Client: The target is the DH domain of mouse Ras-specific guanine nucleotide-releasing factor 1. The site is a mostly helical surface, with a hydrophobic patch bordered by charged residues.

The target sequence is: KRNQVVFSMLEAEAEYVQQLHILVNNFLRPLRMAASSKKPPITHDDVSSIFLNSETIMFLHQIFYQGLKARISSWPTLVLADLFDILLPMLNIYQEFVRNHQYSLQILAHCKQNRDFDKLLKQYEAKPDCEERTLETFLTYPMFQIPRYILTLHELLAHTPHEHVERNSLDYAKSKLEELSRIMHDE

The starting nanobody is: QLQLVESGGGLVQAGGSMRLSCAASGSFTDLFSGWHRQAPGKQRELVAAIALEYTAYDDSVKGRFTISRDNTKNTVYLQMNSLKVEDTAVYYCARLVREGGRDYEYWGQGTQVTVSS

How do they fit together?

Consultant: All structures and binding effects here are inferred by computation, not measured. Numbering runs sequentially along each chain, without an antibody scheme.

Binder F32, A49, A51 and A56 cover the patch around target F59 and I63, while binder Y54 lies against target Q66, G67 and A70. At the edges, binder E45, D58 and R98 form salt bridges with target R32, R29 and D85, respectively. Each variant is built on and compared with the reference, the best design so far.

Client: What does A49M in CDR2 do?

Consultant: It gives a predicted loss. Alanine touches target F59, and methionine reaches I63 as well, but the backbone hydrogen bond from binder L46 to target E55 disappears. The longer side chain probably nudges its neighbors out of place.

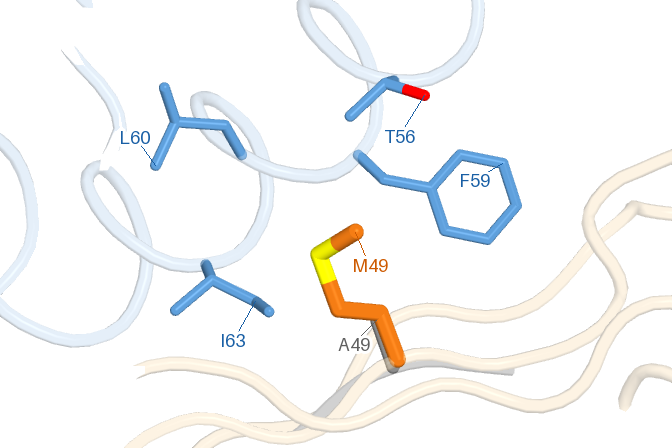
A49M beside target T56, F59, L60 and I63, with the old side chain gray, the new one orange and target residues blue. In every panel, a dashed line is a polar contact in that particular model; the discussion ignores those that don't recur across predictions.

Client: And leucine there, A49L?

Consultant: The predicted loss is large. Alanine's contact with target F59 gives way to a complex that cannot be placed reliably. Both larger residues fare worse, which suggests a tight space, especially for a branched side chain.

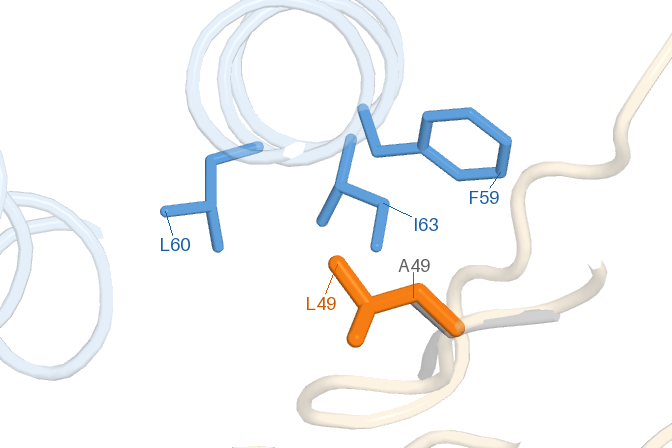
A49L with target F59, L60 and I63.

Client: What about Y54L+A56M, both in CDR2?

Consultant: Together they bring a large predicted loss. In the reference, tyrosine lies along target Q66, G67 and A70, and alanine meets F59 and I63. The variant has no dependable binding geometry. Losing the ring or crowding the alanine's space could each be responsible.

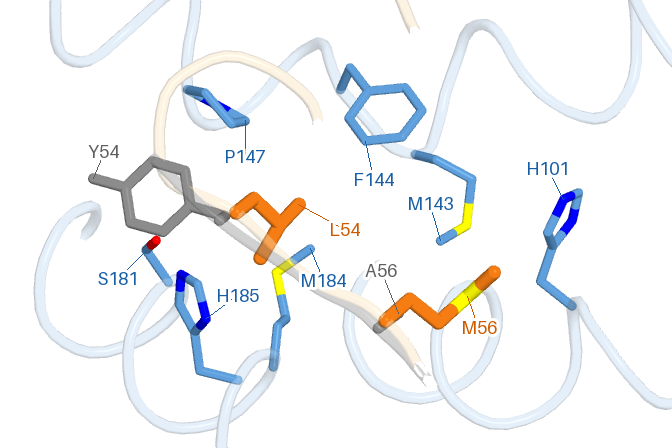
Y54L+A56M, with the old binder laid onto the new pose, near target H101, M143, F144, P147, S181, M184 and H185.

Client: How does E105L in CDR3 fare?

Consultant: It comes out as a predicted loss. Glutamate has no consistent partner, whereas leucine meets target E55, T56 and F59, but with the nanobody in a different orientation. The new packing apparently competes with the original arrangement.

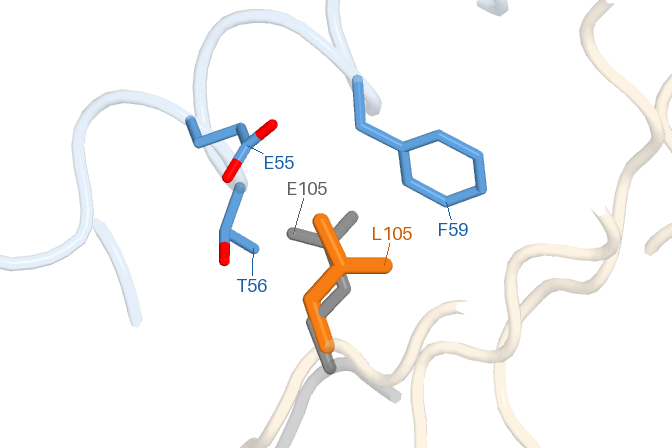
E105L by target E55, T56 and F59, with the old binder overlaid on the new pose.

Client: Staying in CDR3, what about R98L?

Consultant: A predicted loss follows. Arginine pairs with target D85, while leucine finds no lasting contact. New polar contacts appear elsewhere, but backbone hydrogen bonds to target E55 and Q66 go. A positive charge seems to suit this acidic edge.

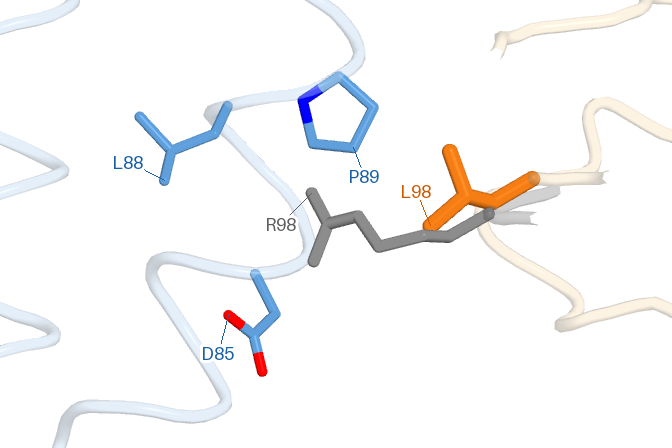
R98L with target D85, L88 and P89.

Client: And D103I, in the same loop?

Consultant: That is a predicted loss. Aspartate rests against target P89, whereas isoleucine meets N92 and the binder shifts. The salt bridge to target R32 and the backbone bond to E55 both vanish, plausibly costing more than the new contacts repay.

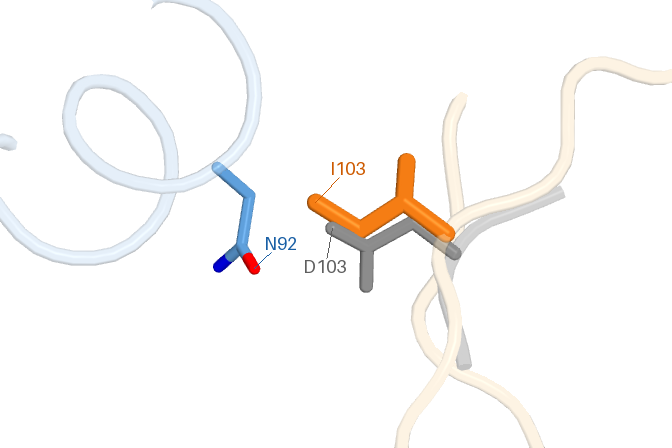
D103I and target N92, with the old binder superimposed on the new pose.

Client: What happens with T55A+L96I, spanning CDR2 and CDR3?

Consultant: Predicted binding is essentially unchanged, and the reference stays. Alanine keeps the hydrogen bond to target Q66, since the backbone makes it. Isoleucine gives up leucine's packing against target P89 and M90 and only grazes I93. The pair alone cannot show whether the two effects offset each other.

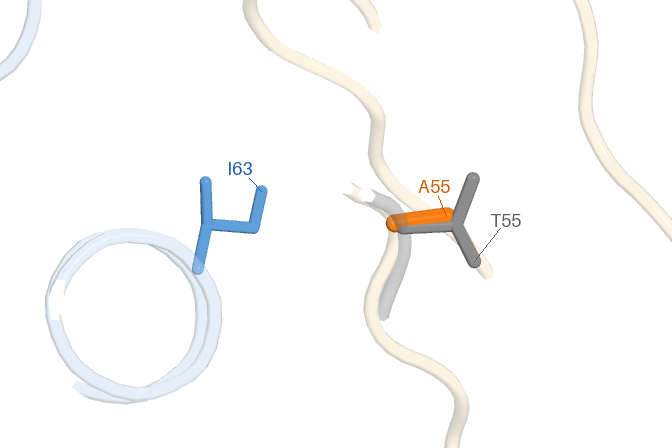
T55A with target I63.

Client: What does A56T do in CDR2?

Consultant: It produces a large predicted loss. Alanine fits against target F59 and I63, but with threonine no trustworthy arrangement emerges. A branched, polar side chain is probably a poor match for this close hydrophobic contact. Limited room would also fit the earlier variant containing A56M.

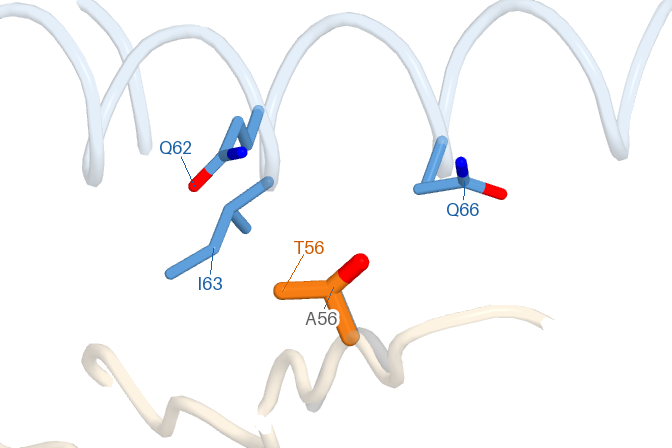
A56T near target Q62, I63 and Q66, with the old binder laid onto the new pose.

Client: And E53G, in that loop too?

Consultant: There is no clear predicted change, so it is not kept. Neither glutamate nor glycine holds a steady target contact. Some contacts rearrange elsewhere, but this side chain appears to contribute little.

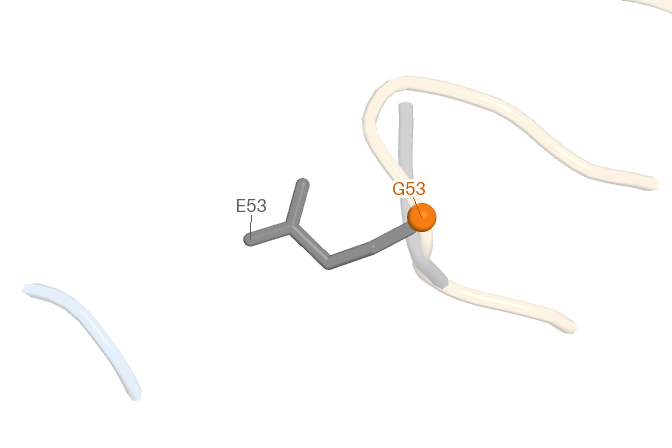
E53G, with no target residue close enough to draw.

Client: What about F32Y+Y54I, across CDR1 and CDR2?

Consultant: The pair shows a large predicted loss. Phenylalanine normally sits among target F59, L60 and I63, and tyrosine covers the helix around G67. The variant's placement is too uncertain to read. Burying a hydroxyl at binder position 32 could be costly, as could removing the ring at 54, but the two are not separated here.

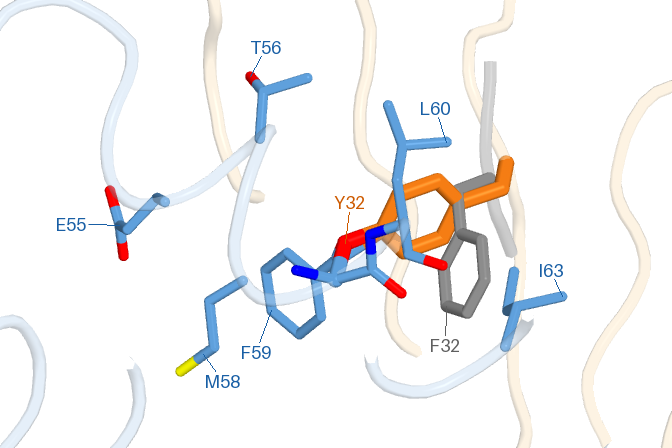
F32Y with target E55, T56, M58, F59, L60 and I63, the old binder overlaid on the new pose.

Client: How does Y54H do by itself?

Consultant: It leads to a large predicted loss. Tyrosine's packing on target Q66, G67 and A70 is replaced by no reliable docking. Glycine leaves a shallow hollow on a helix, and a broad ring may cover it better than the smaller, more polar histidine.

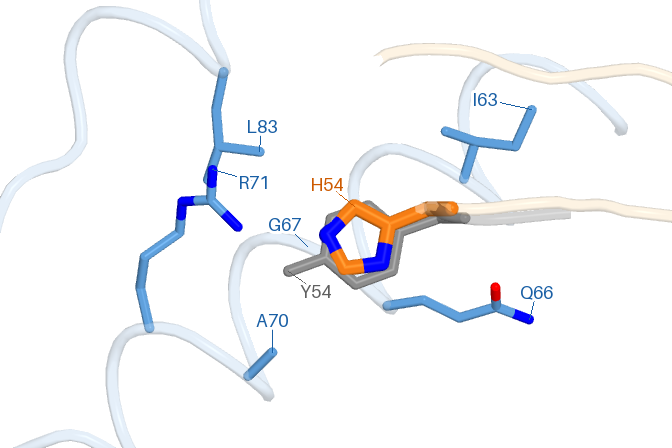
Y54H with target I63, Q66, G67, A70, R71 and L83.

Client: And L96I alone?

Consultant: The prediction is about level, leaving the starting design as the reference. Again, packing on target P89 and M90 becomes a glancing touch on I93, so this position seems tolerant. By inference, T55A is also roughly neutral in the earlier pair.

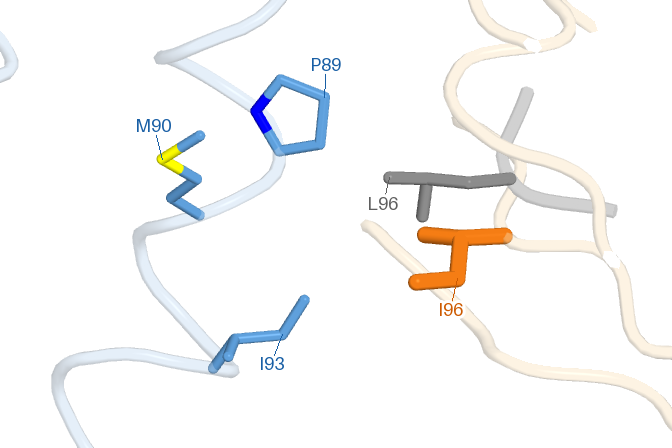
L96I with target P89, M90 and I93.

Client: What does Y57L in CDR2 give?

Consultant: A slight predicted gain, and it becomes the reference. Both side chains only brush target F59. Binder D59 gains a hydrogen bond to target H21, while packing from binder D58 to target R29 and from binder D103 to target P89 drops away. These exchanges do not clearly explain the gain.

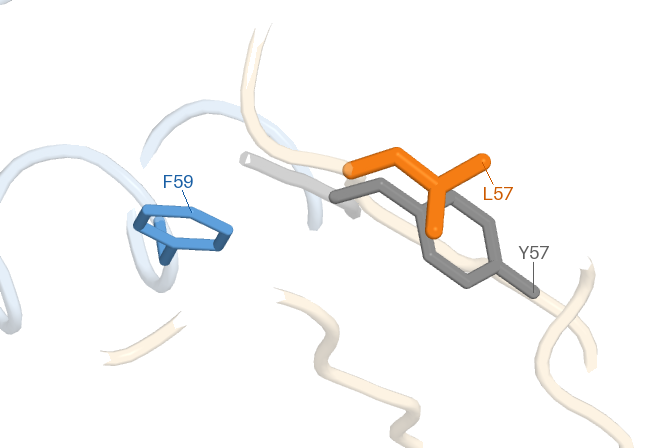
Y57L with target F59.

Client: On that background, what about nearby T55S?

Consultant: This brings a predicted gain, so the reference now carries T55S+Y57L. Serine makes the same backbone hydrogen bond to target Q66, and the contacts offer no explanation. Shedding a methyl group while keeping the hydroxyl might help the loop settle, but that is conjecture.

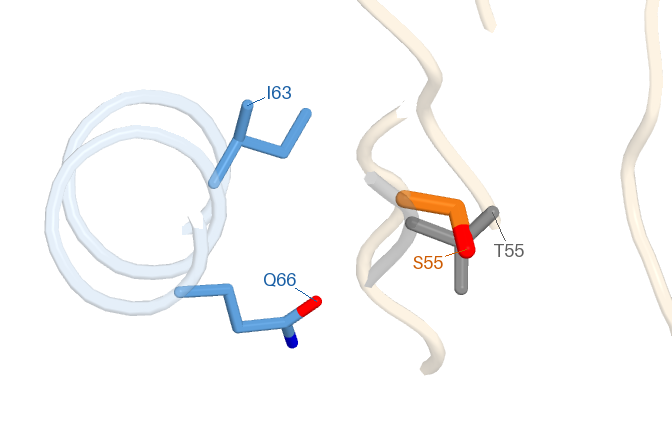
T55S with target I63 and Q66.

Client: What about a ring in CDR3, with L96F?

Consultant: Predicted binding hardly moves, and leucine stays. In the current reference it touches target P89, and phenylalanine adds M90. With isoleucine also neutral, the exact hydrophobic shape here seems to matter little.

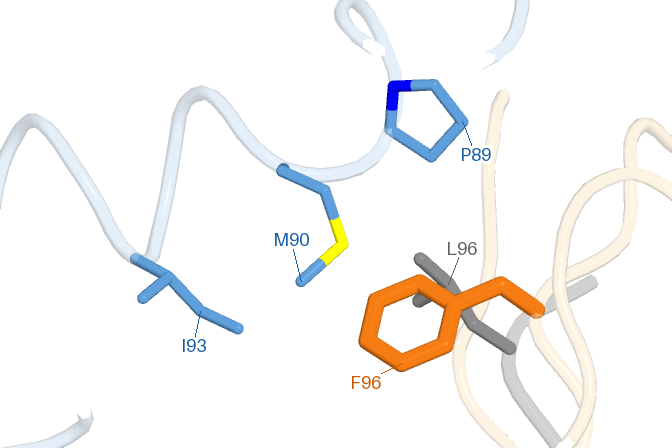
L96F with target P89, M90 and I93.

Client: How does Y54S in CDR2 compare?

Consultant: It registers a predicted loss. Tyrosine in this reference spans target Q66, G67 and A70 and hydrogen bonds to R71. Serine touches only I63, and binder L46 loses its hold on target E55. A hydroxyl evidently does not replace the ring's reach and surface.

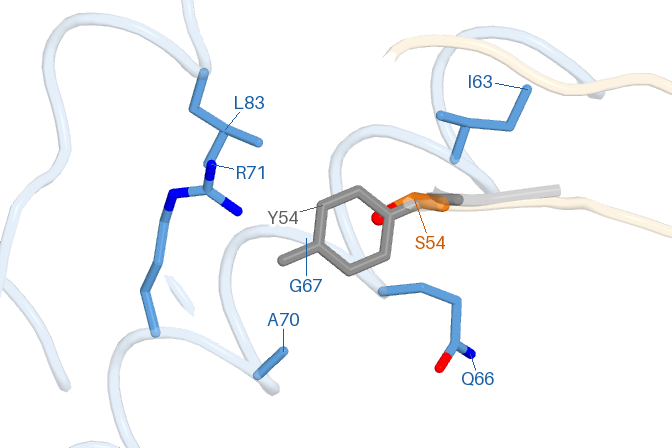
Y54S with target I63, Q66, G67, A70, R71 and L83.

Client: And next door, S55Q?

Consultant: Here the predicted loss is large. The serine version bonds through its backbone to target Q66, while the glutamine version yields no convincing complex. Since serine, threonine and apparently alanine are accommodated, the loop probably needs a short side chain here.

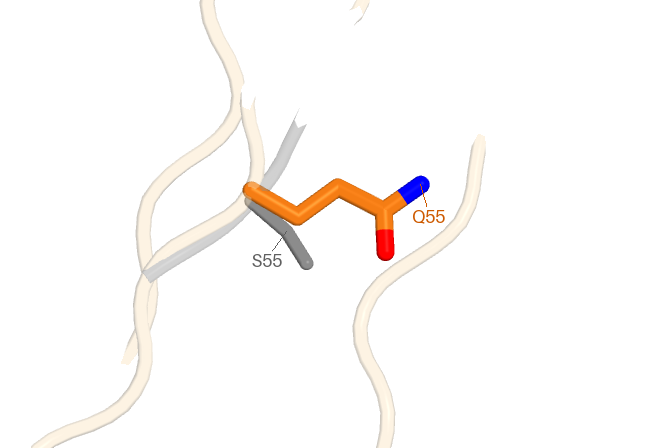
S55Q, with the old binder laid onto the new pose and no target residue close enough to draw.

Client: What comes of L52R+L57Y, both in CDR2?

Consultant: A large predicted gain makes this the reference. Leucine at binder position 52 touches target I86. Arginine keeps that contact and adds both a salt bridge to target D82 and a hydrogen bond to its backbone, despite approaching the positive R71. Binder Y54 also gains packing on target I86.

The restored Y57 skims target F59 and Q62, just as leucine does. Arginine is therefore the likelier source of the gain, with a stem that can pack and a tip that pairs with an acid, though no variant isolates it.

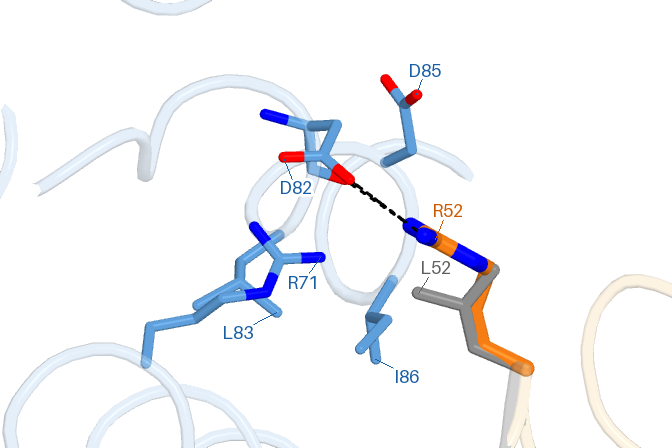
L52R with target R71, D82, L83, D85 and I86.

Client: Which design is best overall?

Consultant: The one carrying L52R+T55S, with position 57 back to its original tyrosine. It has a confidently modelled interface and a large predicted gain over the start.

Its sequence is: QLQLVESGGGLVQAGGSMRLSCAASGSFTDLFSGWHRQAPGKQRELVAAIAREYSAYDDSVKGRFTISRDNTKNTVYLQMNSLKVEDTAVYYCARLVREGGRDYEYWGQGTQVTVSS

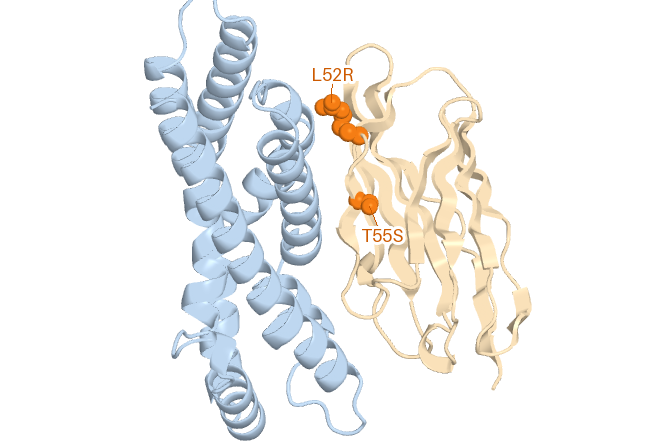
The whole final complex, with the target pale blue, the binder pale orange and the L52R and T55S side chains as orange spheres.

Client: So what does this target want from a binder?

Consultant: The predictions favor a close fit over target F59, L60 and I63, with small alanines at binder positions 49 and 56 and F32 retained, although F32 is never varied alone. They favor tyrosine at 54 against the helix around target G67, and a short residue at 55, preferably serine. At the acidic edge, the favored design has arginine at 52, facing target D82 and I86, and keeps R98. Binder E45 and D58 pair with target R32 and R29, and the backbone of binder L46 bonds to target E55, though no substitution tests these three.

Binder positions 53 and 96 tolerate the changes tried. The predictions argue against extra bulk at 49, 55 or 56, replacing Y54, and swapping the charged CDR3 residues at 98, 103 or 105 for hydrophobic ones.